Designing a minibinder for a hemerythrin-like domain-containing protein from Acidobacteriota

Target sequence: MEFVEWTEKYTVGNPLIDAYHHIFFQMVTEFRRAMAEEQPPPMEDRIEFLVDYTLMHFDSEERWMAKVGYPDLEAHKEVHQNFRERMKELQRRYKHEPGSVTAEEVLYLVQDWFGHHILGTDMEFKGYGNPG

Starting binder sequence: MEFFFEFFLSFLEFLKKYFAKKSGDSDKLEKIFKKLKKKFKKEYNELMKKAKKGGGEDKRDIKSELRKLFRKTIEELFEEIFEIIEEENQ

Predicted complex (target, then binder):
Amino acid sequence: MEFVEWTEKYTVGNPLIDAYHHIFFQMVTEFRRAMAEEQPPPMEDRIEFLVDYTLMHFDSEERWMAKVGYPDLEAHKEVHQNFRERMKELQRRYKHEPGSVTAEEVLYLVQDWFGHHILGTDMEFKGYGNPG
Amino acid sequence: MEFFFEFFLSFLEFLKKYFAKKSGDSDKLEKIFKKLKKKFKKEYNELMKKAKKGGGEDKRDIKSELRKLFRKTIEELFEEIFEIIEEENQ
């Protein structure tokens, strides 16, 4: 599995959205570091926090898009809803089907899906509402 | 449950450092973080006190309340920081 780090290619131009995105990548890095310790912490609650953080980000992004009148808001919400459902199922597997997925696999899949979402669908609003 | 308290406080310190690089108004930033950290500590302590007195009340309910508290704190923080950053971009 190949994890990635935040770079400027993920920037969409809204400082708060960019902060949510950047911090997400940093959380994945910190959780992987914790898993590599001699006595790794329990990962279930960290995974739950990562998922909750991502859901909070989607809500914040949708509120911003509504506030600025972004014309493709409803299509973007559908993409977010698909992602919510995928994350819920992955979290359910991790919690209730031991051995079906590891904590590292969960972190990778959520980061991979989130990163592709940023570089794809979120890039469609890059610079929208930007005065400059 | 106790590691979540220290984890979350560490996470708030991380956010403070992150936004210090993004905002020129360090006084407003410091006040927001101080206020929200104090509020979080108070509400967390109230939840833990309730859990201890509950005498075996469902620990899943307390975990759910902690997640709501984390979410609320993060959302309030980002909303207040958003206002600062928007003012700087005027």

Nothing here was tested in a laboratory: all structures and effects on binding are a model's predictions.

Design 1. In the starting binder, Arg71 on helix 3 rests against the target's Met56. Does predicted binding survive Arg71 to Leu intact? Result: No, it weakens. The leucine touches target Phe49, Asp52 and Met56, but binder Phe4 leaves Asp45 and Phe11 leaves Met27, which may outweigh the gain. The starting binder remains the best design so far, the base for each new design until one beats it.

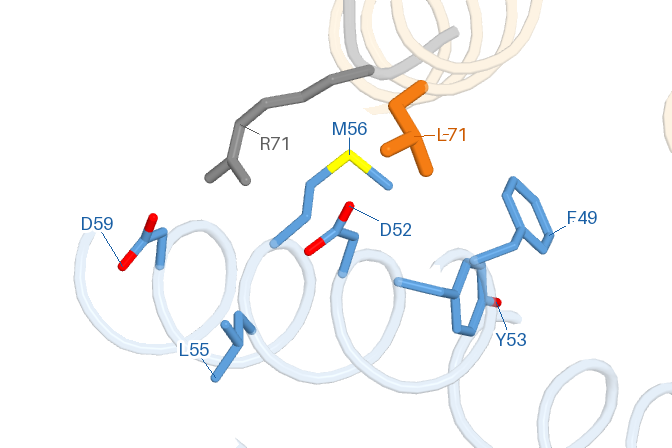
Arg71 to Leu near target Phe49, Asp52 and Met56, with the old side chain gray, the new one orange and target residues blue. Dashes in these pictures mark polar contacts in a single prediction; some don't hold up in repeat predictions, and the text doesn't count them.

Design 2. On helix 3, binder Arg67 forms salt bridges with target Glu48 and Asp52, while Arg71 and Ile74 touch Met56. Do Arg67 to Trp, Arg71 to Glu and Ile74 to Leu reduce the predicted hold on the target? Result: Yes, greatly, and they are dropped. The binder cannot be placed reliably. Removing positive charge and adding negative charge beside an acidic patch is a plausible cause.

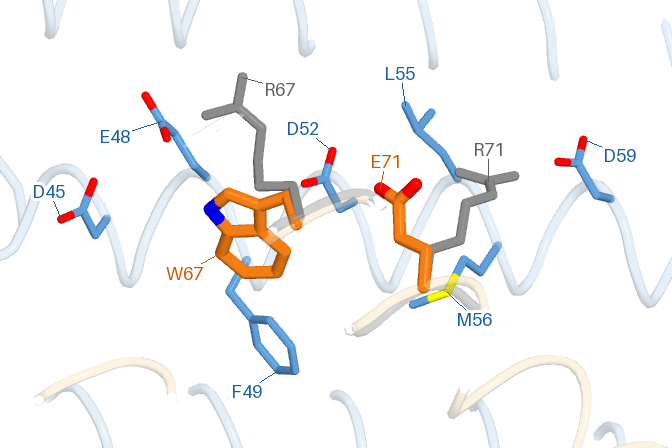
Arg67 to Trp and Arg71 to Glu, overlaid on the earlier pose, near target Glu48, Asp52 and Met56.

Design 3. Binder Lys63 pairs with target Asp45 and Glu48, and Arg71 touches Met56. Would Lys63 to Asn and Arg71 to Tyr help or hurt the predicted interaction? Result: Hurt, badly, so neither is kept. No dependable arrangement emerges. Both mutations remove a positive charge facing acidic residues, which may explain the loss.

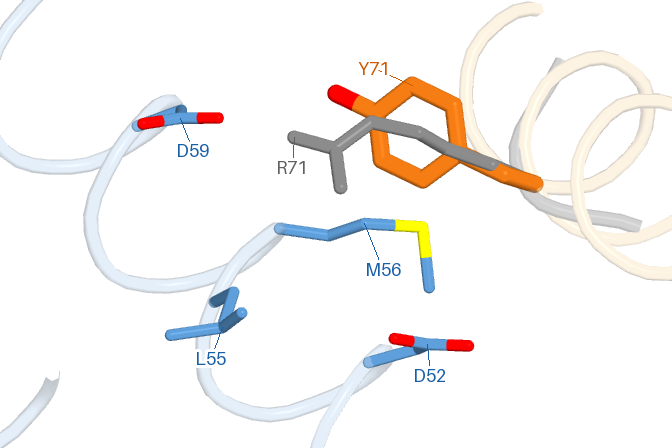
Arg71 to Tyr, overlaid on the earlier pose, near target Asp52, Met56 and Asp59.

Design 4. Consider Phe19 to Tyr, on helix 1, where the binder touches target Ala19. Does it raise, lower or preserve predicted binding? Result: It roughly preserves it, and is not adopted. The binder shifts and the tyrosine meets target Pro15. Binder Phe3 and Phe4 gain contact with Phe49 while Phe11 and Phe14 lose contacts, apparently an even trade.

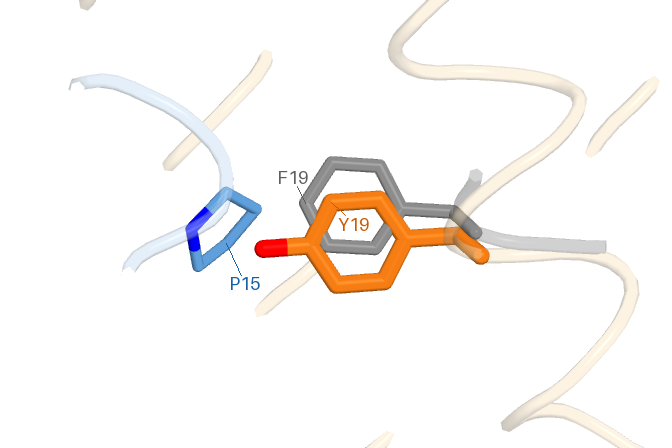
Phe19 to Tyr beside target Pro15, with the old binder overlaid on the new pose.

Design 5. Binder Phe8 lies against target Phe49, Lys63 pairs with Asp45 and Glu48, and Phe78 covers Leu16 and Tyr20. Does predicted binding survive Phe8 to Val, Lys63 to Arg and Phe78 to Leu intact? Result: No, it weakens sharply, and the set is discarded. The binder's position becomes uncertain. Since the charge is conserved, shrinking the aromatic side chains is the likelier cause.

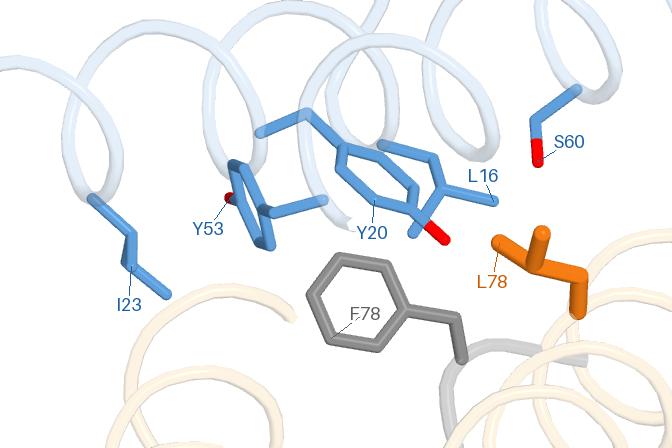
Phe78 to Leu near target Leu16, Tyr20 and Ile23.

Design 6. Binder Phe14 touches target Ile23 and Gln26, Arg67 pairs with Glu48 and Asp52, and Ile85 meets Pro15. Do Phe14 to Gln, Arg67 to Phe and Ile85 to Ala loosen the predicted hold? Result: Yes, severely, and none is retained. The model finds no trustworthy fit. Lost salt bridges and reduced nonpolar contact at 14 and 85 could all contribute.

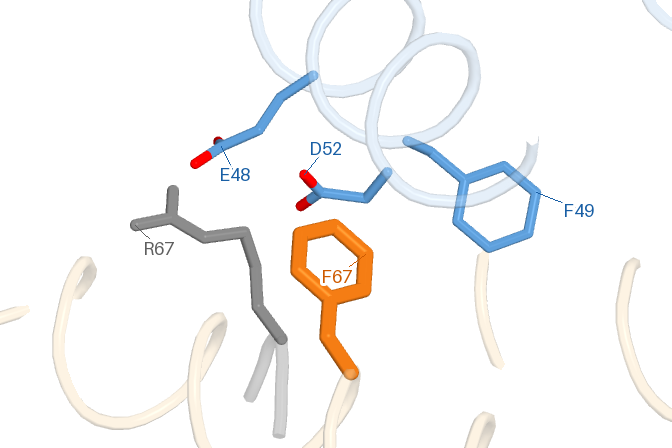
Arg67 to Phe near target Glu48, Phe49 and Asp52.

Design 7. Binder Phe3 touches target Asp45 and Arg46, Leu15 touches Ile23, and Phe78 covers Leu16 and Tyr20. Would Phe3 to Lys, Leu15 to Tyr and Phe78 to Gln help or hurt the predicted interaction? Result: Hurt, so they are dropped. The binder shifts: Lys3 pairs with target Glu30, Tyr15 meets Pro15, Leu16 and Ala19, and Gln78 hydrogen-bonds to Ser60 but leaves Tyr20. The new polar contacts may not repay the lost nonpolar ones.

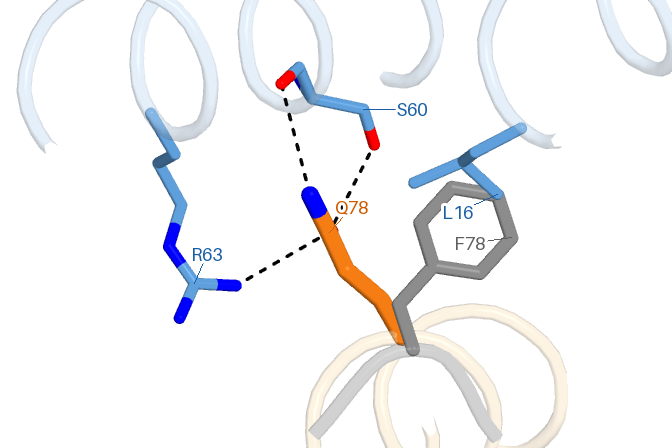
Phe78 to Gln near target Leu16 and Ser60, with the old binder overlaid on the new pose.

Design 8. Consider Phe4 to Trp, Lys63 to Leu and Phe78 to Tyr, where the binder touches target Asp45, the Asp45/Glu48 pair and Leu16/Tyr20, respectively. Do they raise, lower or preserve predicted binding? Result: They lower it and are set aside. In a shifted pose, Trp4 adds target Phe49, but Leu63 only grazes the acids and Tyr78 loses Tyr20. The missing salt bridges probably contribute.

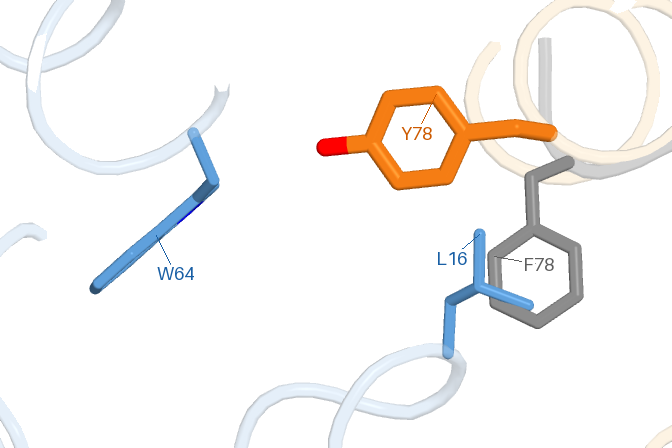
Phe78 to Tyr near target Leu16 and Trp64, with the old binder overlaid on the new pose.

Design 9. Binder Phe11, on helix 1, sits against target Ile23, Met27 and Phe49. Does predicted binding survive Phe11 to Lys intact? Result: Yes, and it improves, giving a new best design so far. The lysine still touches target Ile23, while hydrogen-bonding to Gln26 and forming a salt bridge with Glu30. It likely suits this border because its carbon chain covers nonpolar surface while its charged tip reaches polar neighbors.

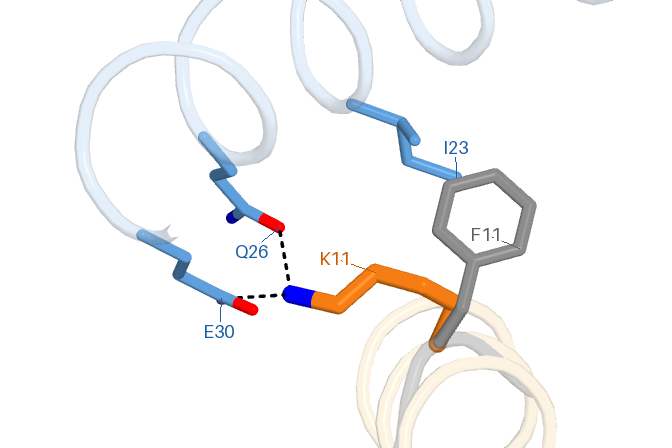
Phe11 to Lys near target Ile23, Gln26 and Glu30, with the old binder overlaid on the new pose.

Design 10. Binder Phe3 now touches target Phe31 and Arg46, Leu15 touches Ile23, and Phe19 spans Pro15, Leu16 and Ala19. Do Phe3 to Tyr, Leu15 to Val and Phe19 to Met reduce the predicted hold? Result: Yes, and they are not kept. Tyr3 loses target Arg46, Val15 trades Ile23 for Ala19, and Met19 loses Ala19. Helix 1 seems to fit less snugly.

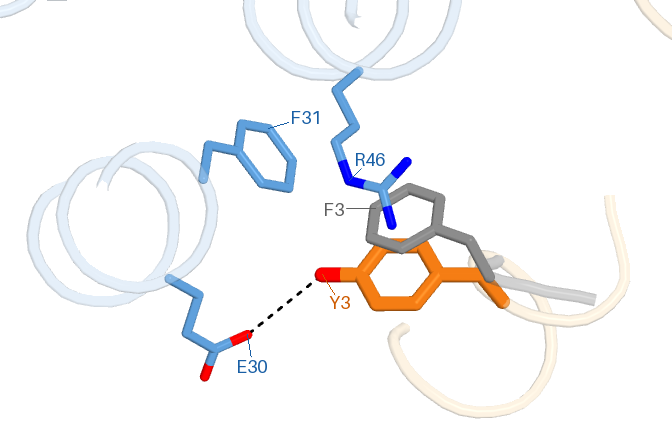
Phe3 to Tyr near target Glu30, Phe31 and Arg46.

Design 11. Binder Phe7 contacts target Met27 and Phe49, Tyr18 contacts Ala19, and Arg67 pairs with Asp52. Would Phe7 to Leu, Tyr18 to His and Arg67 to Asn help or hurt the predicted interaction? Result: Hurt, considerably, and all are discarded. The complex cannot be modelled with confidence. Losing the salt bridge is one possible cause, but the mutations are not separated.

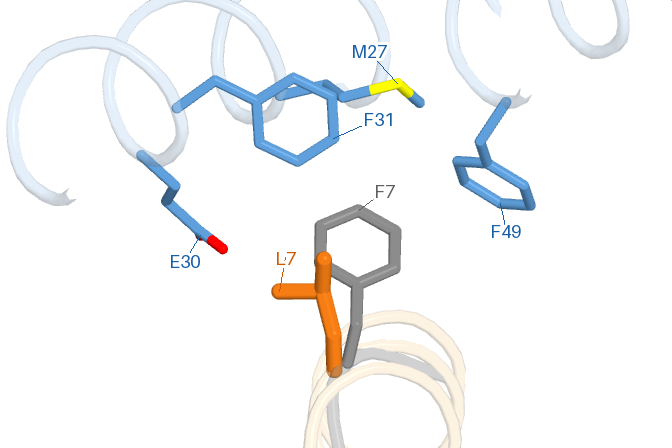
Phe7 to Leu, overlaid on the earlier pose, near target Met27, Phe31 and Phe49.

Design 12. Consider Phe4 to Leu and Phe14 to Trp, where the binder touches target Phe49 and the His22/Ile23/Gln26 patch, respectively. Do they raise, lower or preserve predicted binding? Result: They raise it, and both join Lys11 in the best design so far. Each keeps its partners, while binder Met1 reaches Asp45 and Tyr18 regains His22. The broader tryptophan ring may cover its patch better, though either mutation could be responsible.

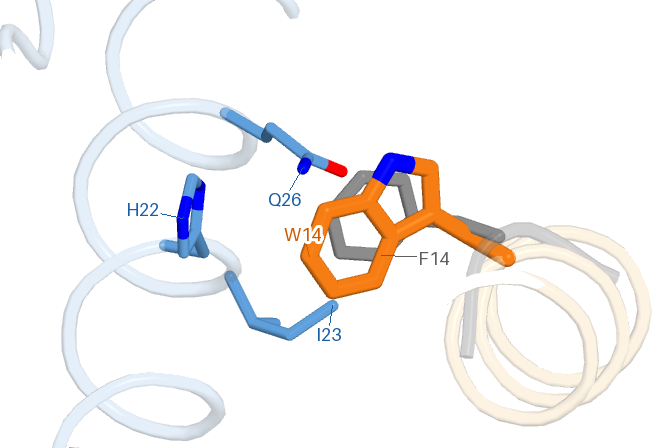
Phe14 to Trp near target His22, Ile23 and Gln26.

Design 13. Binder Leu36, on helix 2, has no lasting target contact; near the end of helix 3, Phe82 touches target Leu16, Trp64 and Lys67, and Ile85 touches Pro15 and Pro131. Does predicted binding survive Leu36 to Ile, Phe82 to His and Ile85 to Leu intact? Result: Yes, and it improves, so all three carry forward. Ile36 stays off the interface, His82 keeps target Leu16 and Leu85 keeps Pro15. These reduced contacts do not explain the gain.

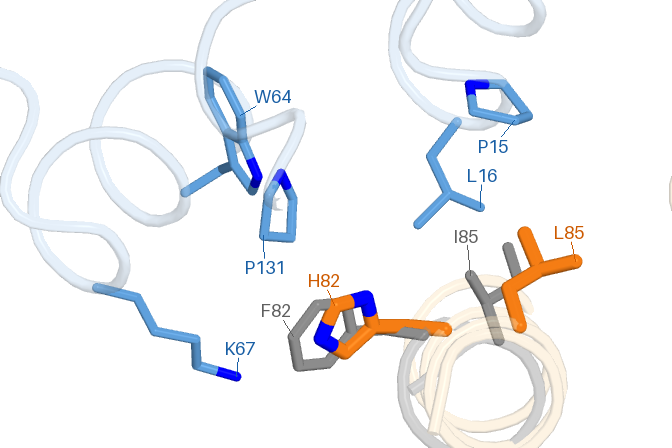
Phe82 to His and Ile85 to Leu near target Pro15, Leu16 and Lys67.

Design 14. Binder Lys68 makes no consistent target contact, while Glu75 forms a salt bridge with the target's Arg63. Do Lys68 to Gln and Glu75 to Arg reduce the predicted hold? Result: No, it is about the same, and neither is adopted. Gln68 stays clear of the target, Arg75 puts like charges together, and binder Arg71 loses a salt bridge to Asp59. These charge pairs may matter little, or a new contact between binder Leu85 and target Leu16 may compensate.

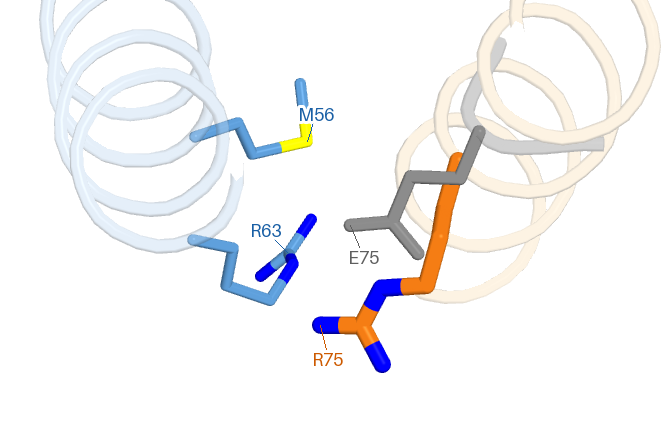
Glu75 to Arg near target Met56 and Arg63.

Design 15. Binder Trp14 covers target His22, Ile23 and Gln26, Arg67 pairs with Glu48 and Asp52, and Phe78 covers Leu16, Ala19 and Tyr20. Would Trp14 to His, Arg67 to His and Phe78 to Val help or hurt the predicted interaction? Result: Hurt, heavily, and they are dropped. His14 hydrogen-bonds to target His22 but leaves Ile23, His67 replaces the salt bridges with a hydrogen bond to Asp52, and Val78 reaches only Pro15 and Leu16. Smaller side chains and lost charge probably both cost binding.

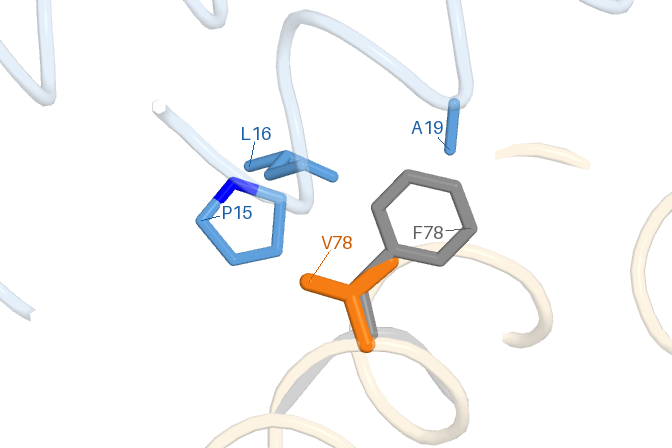
Phe78 to Val near target Pro15, Leu16 and Ala19, with the old binder overlaid on the new pose.

Design 16. Binder Glu6 has no stable target contact, and Arg71 now touches Met56 and pairs with Asp59. Consider Glu6 to Asn with Arg71 to Leu. Do they raise, lower or preserve predicted binding? Result: They roughly preserve it, and are not carried forward. Asn6 remains off the interface, while Leu71 nestles among target Phe49, Asp52, Tyr53 and Met56. Nonpolar contact seems to balance the lost salt bridge.

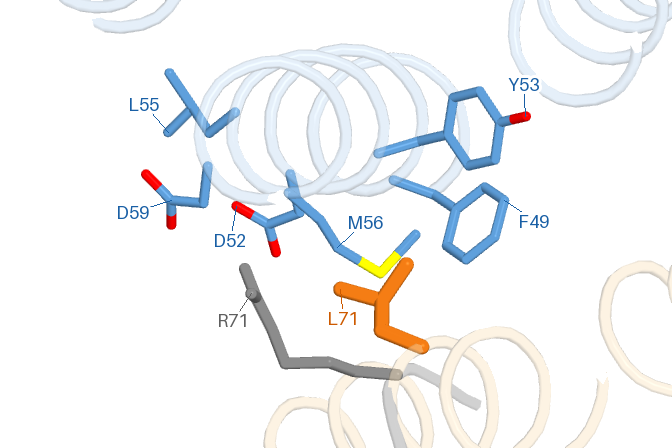
Arg71 to Leu near target Phe49, Tyr53, Met56 and Asp59.

Design 17. Binder Phe7 touches target Met27, Glu30 and Phe49, Lys63 pairs with Asp45, and Arg71 contacts Met56 and Asp59. Does predicted binding survive Phe7 to Leu, Lys63 to Arg and Arg71 to Leu intact? Result: Yes, and it improves, making this the best design so far. Leu7 meets target Phe31 and Phe49, Arg63 lies along Asp45 and keeps the salt bridge, and Leu71 sits as in design 16. Each mutation has appeared in a losing design, so the benefit likely depends on the surrounding residues.

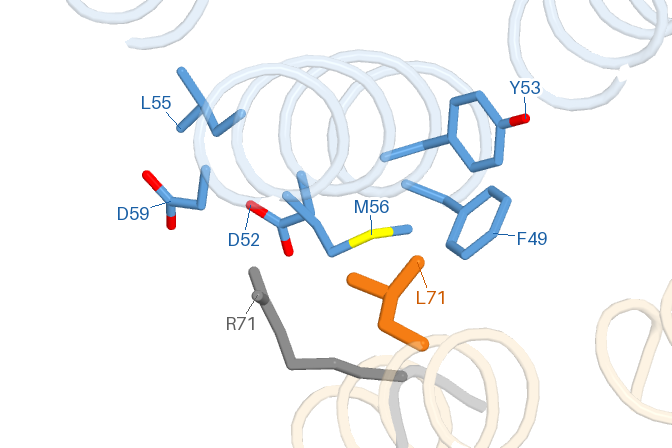
Arg71 to Leu near target Phe49, Asp52, Tyr53 and Met56.

Design 18. Binder Lys11 engages target Ile23, Gln26 and Glu30; Tyr18 touches Ala19 and His22 and hydrogen-bonds to the Pro15 backbone; Arg67 touches Phe49 and pairs with Glu48 and Asp52. Do Lys11 to Ile, Tyr18 to Gly and Arg67 to Lys reduce the predicted hold? Result: Yes, drastically, and none is kept. Ile11 retains only target Ile23, and Gly18 loses contact. Lys67 keeps the salt bridges, which points toward the other two mutations; glycine may also destabilize the helix.

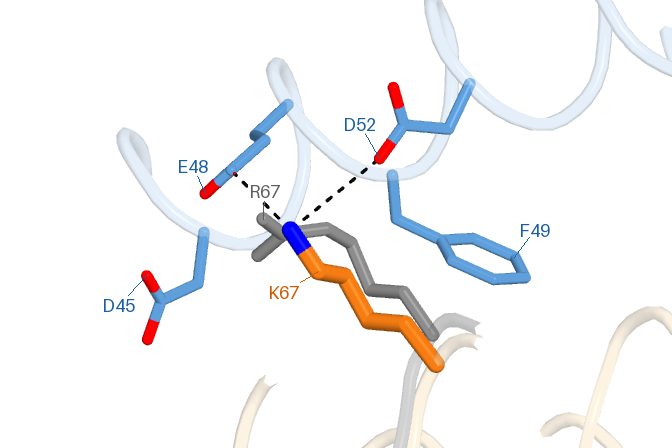
Arg67 to Lys near target Glu48, Phe49 and Asp52.

Design 19. Binder Tyr18 contacts target Pro15, Ala19 and His22, His82 touches Leu16 and hydrogen-bonds to Lys67, and Asn89 meets Pro131. Would Tyr18 to Lys, His82 to Lys and Asn89 to Glu help or hurt the predicted interaction? Result: Hurt, greatly, and they are discarded. The binder's placement is unreliable. Losing the tyrosine ring and putting a positive charge near target Lys67 are plausible causes.

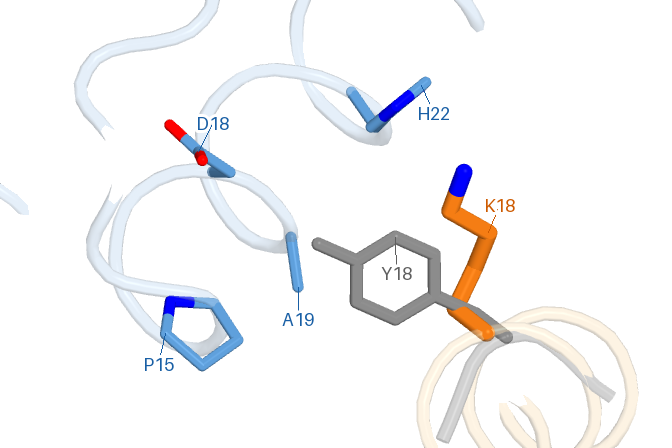
Tyr18 to Lys, overlaid on the earlier pose, near target Pro15, Ala19 and His22.

Design 17 is the best overall, with a confidently modelled interface and far better predicted binding than the start. It carries Phe4 to Leu, Phe7 to Leu, Phe11 to Lys, Phe14 to Trp, Leu36 to Ile, Lys63 to Arg, Arg71 to Leu, Phe82 to His and Ile85 to Leu.

Final binder sequence: MEFLFELFLSKLEWLKKYFAKKSGDSDKLEKIFKKIKKKFKKEYNELMKKAKKGGGEDKRDIRSELRKLFLKTIEELFEEIHEILEEENQ

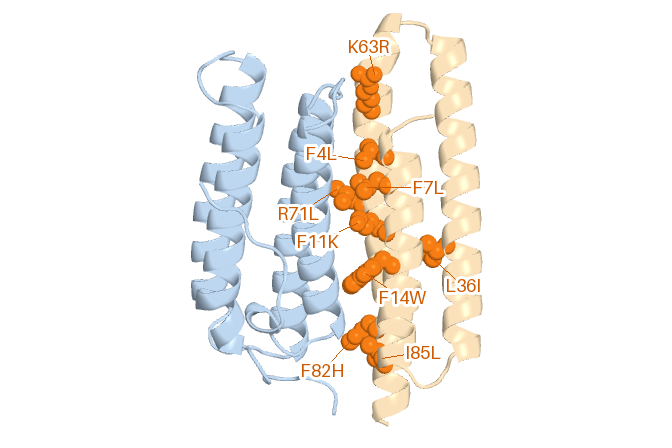
The final complex, with the target pale blue, the binder pale orange and side chains that differ from the start shown as orange spheres.

The predictions favor a binder whose first and third helices cover nonpolar surface and match the charges beside it. Target Phe49 is surrounded by nonpolar side chains at binder positions 4, 7, 70 and 71, with leucine at 71 suiting only some combinations. Large aromatics are favored at 14, over target His22 and Ile23; at 18, where tyrosine also hydrogen-bonds to the Pro15 backbone; and at 78, over Leu16 and Tyr20. Positive charge is favored at binder 63 and 67, facing target Asp45, Glu48 and Asp52, and at 11, where lysine reaching Gln26 and Glu30 is the only gain traced to a single mutation.

The predictions argue against removing those charges, shrinking position 14, or replacing binder Tyr18, Arg67 or Phe78. Every design that replaces one of those three fares worse, though always with other mutations present, so their individual importance remains an inference.